A nanobody interface with the rice protein Os07g0647600

The starting design was a 125-residue nanobody that sat with all three CDR loops against Os07g0647600, a protein from Oryza sativa subsp. japonica. Nothing was measured experimentally; all structures and outcomes were computational predictions.

Target sequence: MSQTQCSKVVRGRGRNKRKWTADEDEELVKALCEVSLDPRFKVEGGGFKNCYSQGIENILAQRLPGRGIRSSPHVDSRLKVLKRKYYAIKDMLALPRFSWDGMRKMIQCEKELYDAHCKDHPRAKSLYGIPFPYFDTFDVIYGKDRTGREEEELSAPW

Starting nanobody: QVQLVESGGGSVQAGGSLRLSCAASGSIKDFYSVGWFRQAPGKEREGVAALRPGAGRTYYANSVKGRFTVSLDNAKNTVYLQMNSLKPEDTALYYCAAGNRFSGRGLLVRIYTYWGQGTQVTVSA

Residues are numbered sequentially along each chain, without an antibody numbering scheme. CDR3 paired backbone to backbone with the target, its N100, F102 and G104 forming hydrogen bonds with target G102, W100 and L93, respectively. Y32 of CDR1 lay against target W100, G102 and D136. From CDR2, R52 formed salt bridges with D136 and D139 on a target helix, while R57 paired with target D139 and E150. This design was the first incumbent, the running best on which each candidate was built and against which it was compared.

The first candidate, V109→M in CDR3, ranked lower than the incumbent. Valine had rested against target W158. Methionine is also hydrophobic but longer and more flexible, and may have fitted less well, although the candidate could not be placed reliably enough to tell.

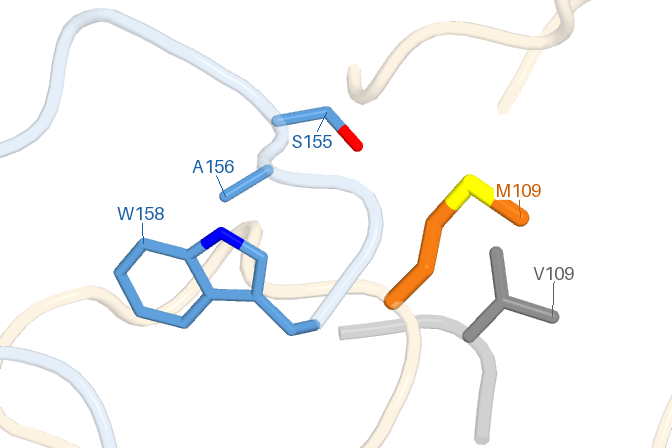
V109→M near target S155, A156 and W158, with the old side chain gray, the new one orange and target residues blue. The close-ups each come from a single predicted structure, whose polar contacts are dashed; the description keeps to bonds found in a majority of the models.

Y32→E in CDR1 together with R52→Q in CDR2 underperformed badly in silico. The tyrosine had hydrogen-bonded to target W100 and D136, and the arginine had paired with target D136 and D139. Adding a negative charge and removing a positive one plausibly spoiled the match to this acidic patch, but no dependable pose emerged and the two effects could not be separated.

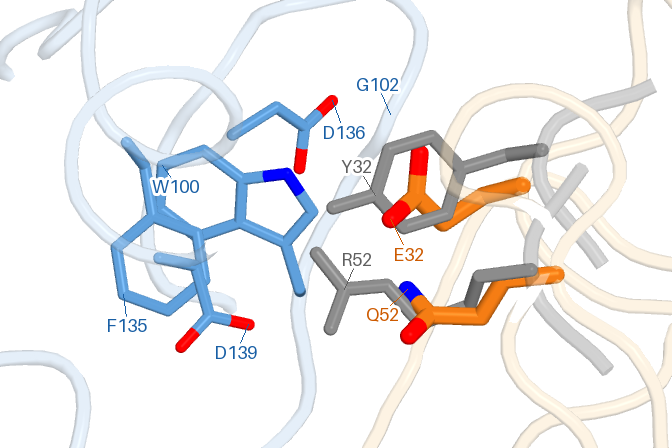
Y32→E and R52→Q with target W100, G102, F135, D136 and D139.

With G104→K in CDR3, the design ranked far lower. Glycine had bonded through its backbone to target L93. The lysine candidate had no clear placement, so repulsion from nearby target K90 was only a possible explanation.

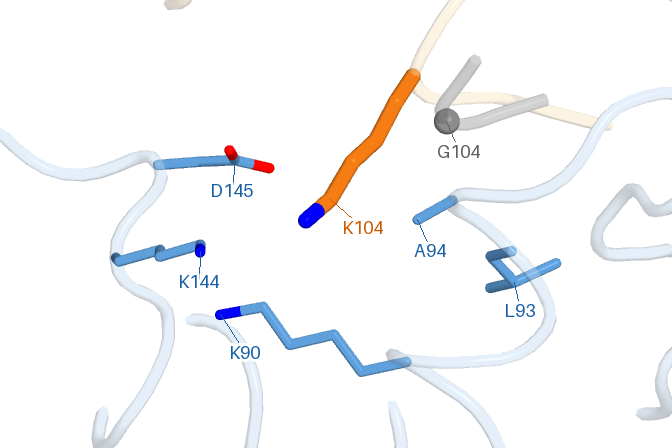
G104→K beside target K90, L93 and A94.

A candidate combining Y59→G in CDR2 with G104→L also ranked far below the incumbent. Y59 had only grazed target E151 and E153, while G104 had supplied the backbone bond to target L93. The new complex was too uncertain to interpret, and this comparison alone could not assign the loss to either substitution.

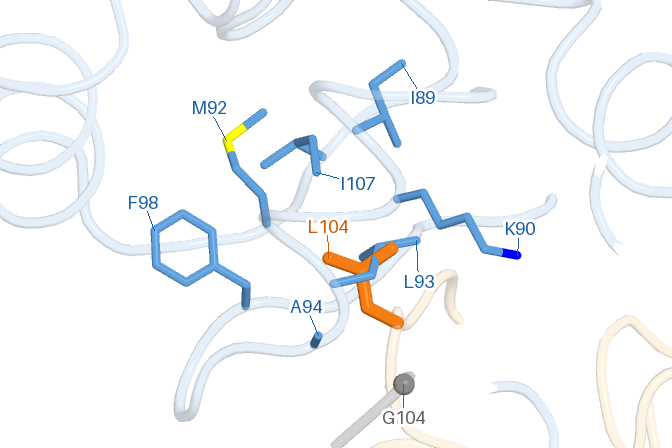
G104→L, overlaid on the earlier design's pose, among target K90, L93, A94 and F98.

Pairing R52→Y with N100→I in CDR3 produced a much lower rank. Tyrosine could not reproduce the arginine's salt bridges to target D136 and D139. N100 had bonded to the backbone of target G102 and leaned on target M103, an arrangement that branched isoleucine might have disturbed. Without a trustworthy pose, either substitution could have been responsible.

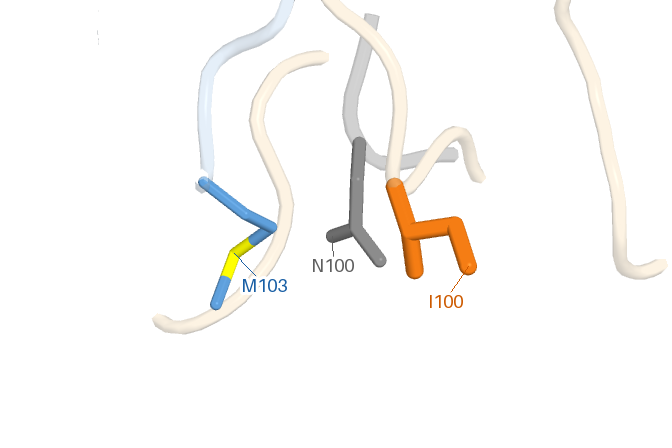
N100→I, overlaid on the earlier design's pose, next to target M103.

The candidate bearing Y32→P and, in CDR3, L108→A underperformed by a wide margin in silico. Proline removed the ring and hydroxyl of a residue that had engaged target W100 and D136, and it also restricts the backbone. Alanine shortened a side chain that had touched target A156. The placement was again unresolved, as was each substitution's share of the loss.

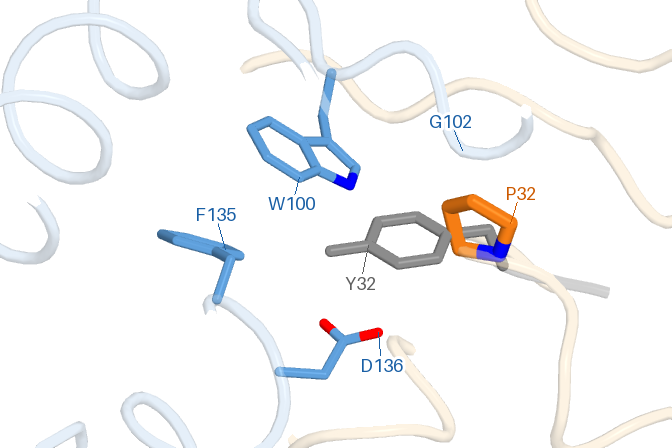
Y32→P with target W100, G102, F135 and D136.

G104→L on its own outperformed the starting design in silico and became the incumbent. Leucine kept the backbone bond to target L93 and added side-chain packing against target L93 and A94, probably covering nonpolar helix surface that glycine had left open. The result also implicated Y59→G in the earlier paired loss, although the faint contacts of Y59 did not explain its importance.

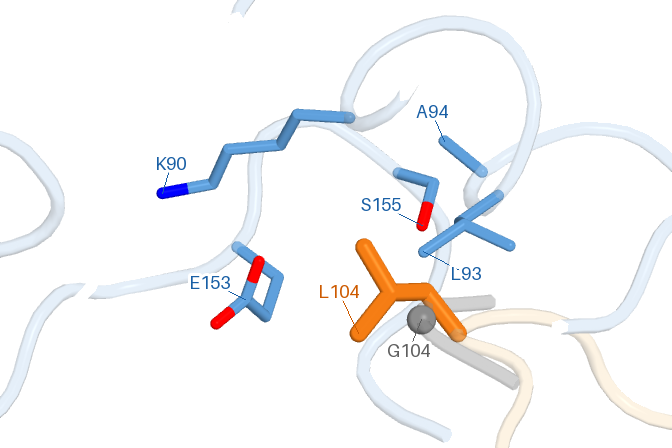
G104→L against target K90, L93 and A94.

On this background, R57→S in CDR2 with L108→S ranked lower. In the incumbent, R57 had formed a salt bridge with target D139 and touched target G143, despite lying near the like charge of target K90, and L108 had rested on target W158. Neither serine held a consistent contact. The pose shifted, bringing binder F102 against target L93 and W100, but the new packing apparently did not make up for the two shortened side chains.

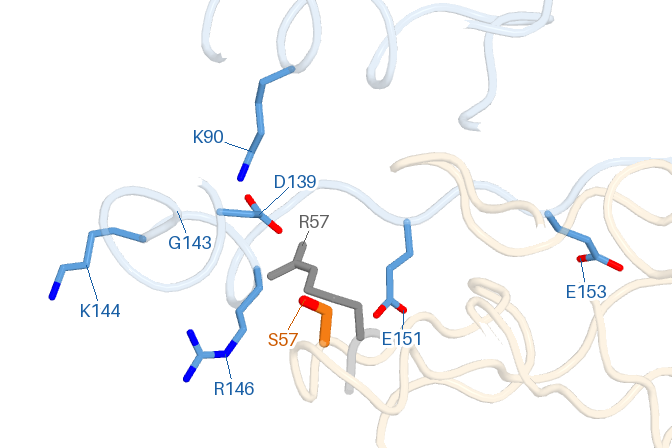
R57→S near target K90, D139 and G143.

F102→Y in CDR3 left the rank essentially unchanged and was not retained. Tyrosine preserved the backbone bond to target W100, packed against target L93, W100 and F135, and hydrogen-bonded to target E151. As the pose moved, binder Y32 traded its hydrogen bond to target W100 for one to target K105, and binder R57 left target G143. Gains and losses may have cancelled.

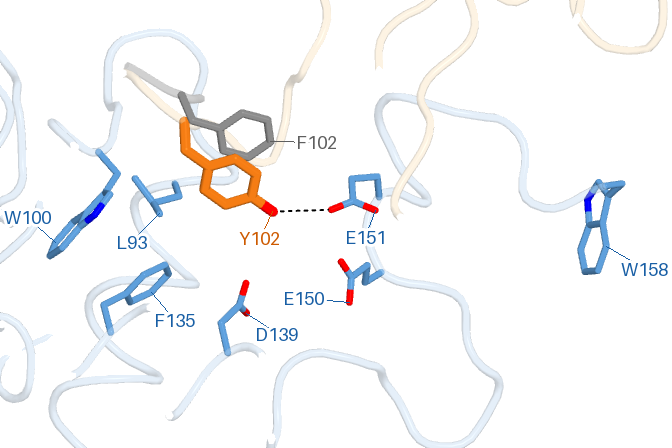
F102→Y among target L93, W100, F135 and E151.

A55→I in CDR2 and R101→F in CDR3 together ranked far higher, and both passed into the new incumbent. Alanine had scarcely reached target D136 and V140, whereas isoleucine packed against both and against target D139. At binder position 101, an arginine lying on target W100 gave way to a ring lying on the target strand residues D101 and Q108. Both substitutions plausibly improved the surface fit, since even polar residues offer carbon atoms for packing, but neither was examined alone.

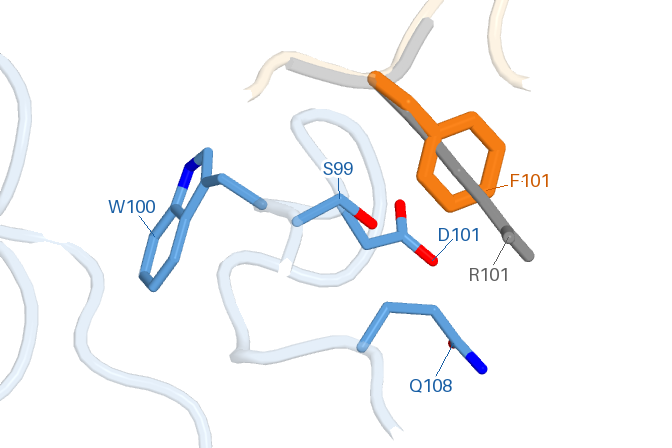
R101→F with target S99, W100, D101 and Q108.

The combination of N100→G and L104→I underperformed severely in silico. Both backbone bonds survived, but glycine lost the packing on target M103, and isoleucine, while still touching target L93 and A94, lost the contact that leucine had by then made with target K90. Backbone pairing thus seemed insufficient by itself. Greater loop flexibility or the altered branching might also have contributed.

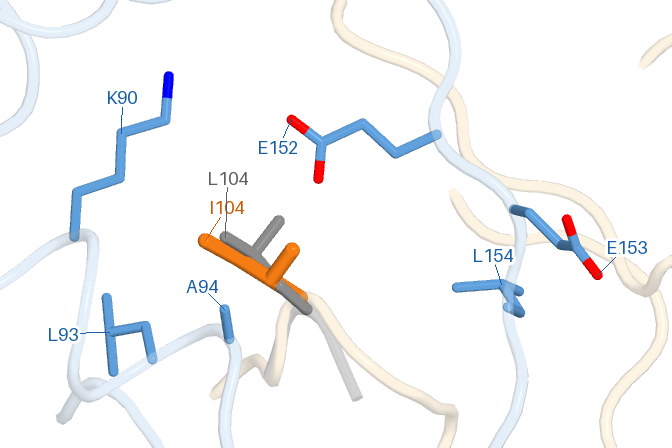
L104→I beside target K90, L93 and A94.

L104→K ranked below the incumbent. Lysine kept the backbone bond to target L93 and found a salt bridge with target E152, but it gave up leucine's packing and brought a positive charge close to target K90. Lysine had now fared worse than both glycine and leucine here, suggesting that the site suited a positive charge poorly even with an acidic partner in reach.

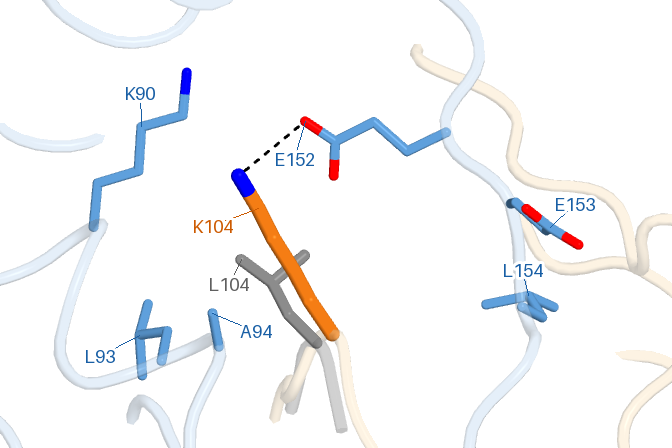
L104→K with target K90, L93, A94 and E152.

When I55→R was introduced, the candidate ranked much lower. Arginine formed a salt bridge with target D139 and still touched target V140, but isoleucine's packing on target D136 and D139 disappeared. So did the hydrogen bonds from binder Y32 to target W100 and from binder R57 to the backbone of target D139. With binder R52 and R57 already serving this acidic patch, another arginine may have crowded it.

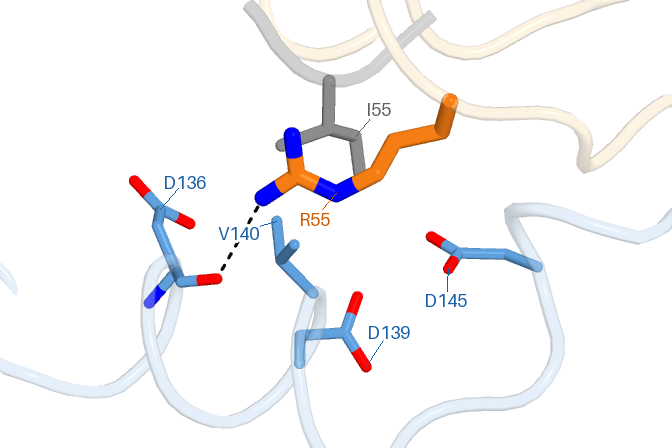
I55→R against target D136, D139 and V140.

S103→N in CDR3 outperformed the incumbent in silico and replaced it. Serine had hydrogen-bonded to the backbone of target F98 and touched target S99. Asparagine reached the backbone of target L93 and L95 as well as F98, its longer amide apparently better suited to the exposed peptide groups where the helix gave way to a loop. Nearby, binder L108 gained contact with target P96, while binder R105 withdrew from target A94 and L95.

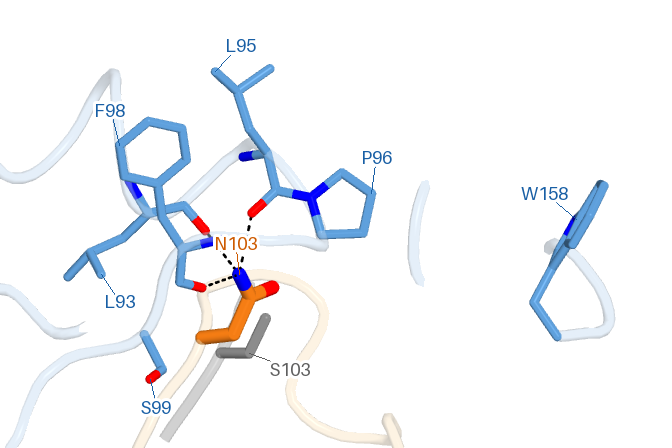
S103→N among target L93, L95, F98 and S99.

F102→Y, made on this newer incumbent, ranked about level with it, and phenylalanine stayed. Tyrosine extended the ring's packing from target L93 to target W100 and F135 and kept the backbone bond, with another shift in pose. As before, additional contacts brought no clear predicted advantage.

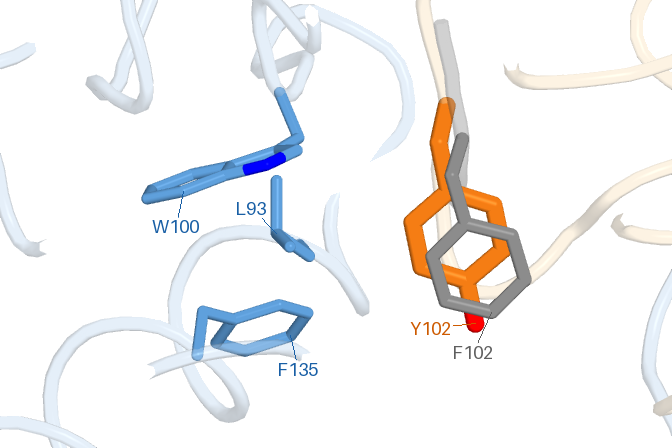
F102→Y with target L93, W100 and F135.

A higher rank followed G106→A in CDR3, which was carried forward. Glycine had made no lasting target contact, and alanine only brushed target L154. Elsewhere, binder F101 gained packing on target S99, and binder R110 gained a hydrogen bond to the same residue. The methyl group's own contact explained little, so it may have acted by restricting the loop's conformation.

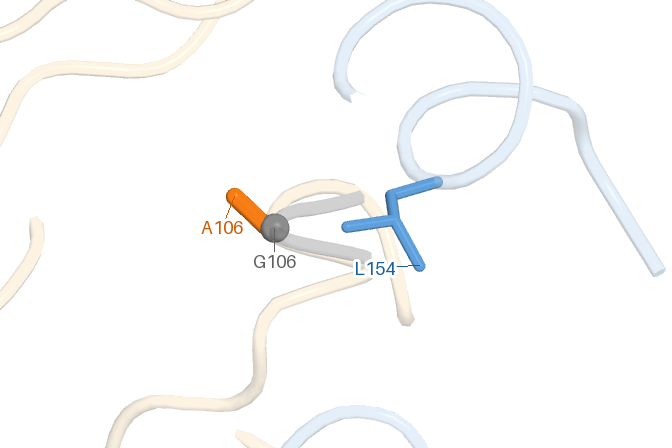
G106→A next to target L154.

R105→F in CDR3 underperformed in silico and was not kept. Arginine had lain along target P96 and L154, whereas phenylalanine settled against target A94 and W158, and the bond from binder R110 to target S99 was lost. The long, flexible arginine seemed to follow this surface better than a rigid ring.

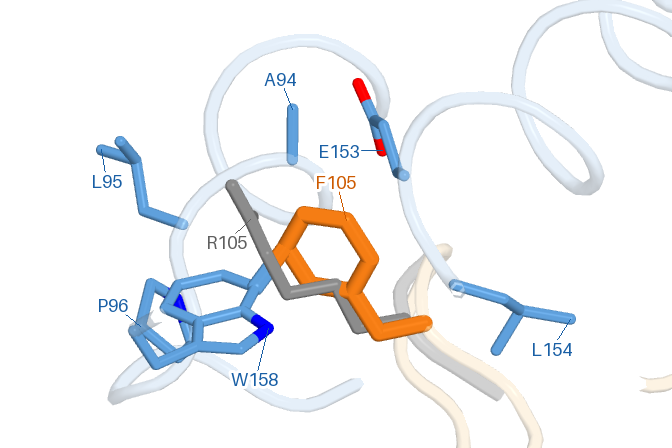
R105→F with target A94, P96, L154 and W158.

The best design overall therefore carried A55→I, R101→F, S103→N, G104→L and G106→A. It ranked far higher than the starting nanobody, and its interface was predicted with confidence.

Final nanobody: QVQLVESGGGSVQAGGSLRLSCAASGSIKDFYSVGWFRQAPGKEREGVAALRPGIGRTYYANSVKGRFTVSLDNAKNTVYLQMNSLKPEDTALYYCAAGNFFNLRALLVRIYTYWGQGTQVTVSA

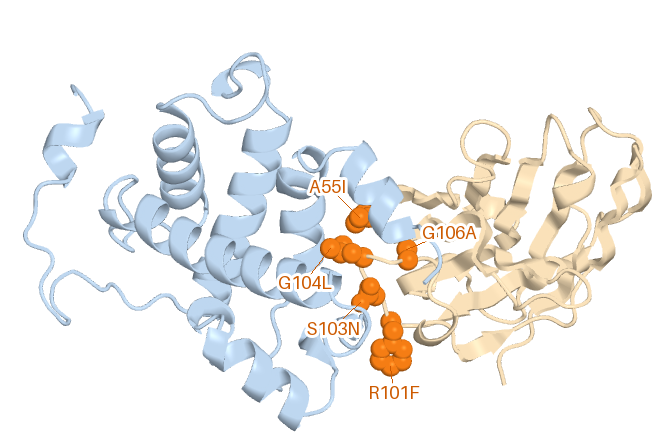
The whole final complex, with the target pale blue, the binder pale orange and side chains that differ from the start as orange spheres.

The predictions favored a binder that engaged two neighboring target surfaces. Along the target stretch from K90 to M103, CDR3 supplied backbone hydrogen bonds from positions 100, 102 and 104. The preferred binder side chains were asparagine at 103, to meet the target backbone, and leucine at 104, to cover target K90, L93 and A94. Phenylalanine and tyrosine served about equally at binder position 102, arginine was preferred to phenylalanine at 105, and alanine to glycine at 106. On the target helix bearing D136, D139 and V140, the favored arrangement kept the binder's aromatic hydrogen-bond donor Y32 and its positive R52 and R57. Nonpolar bulk there at binder position 55 was favored jointly with phenylalanine at 101, which lay across the target strands.

The predictions disfavored extra positive charge at binder positions 55 and 104, even where it made a salt bridge, and methionine at 109. They also argued against stripping down binder Y59 and, on the evidence of paired substitutions only, against replacing Y32, R52, R57, N100 or L108. Overall, they favored preserving the existing salt bridges and backbone pairing while adding close-fitting, uncharged side chains around them.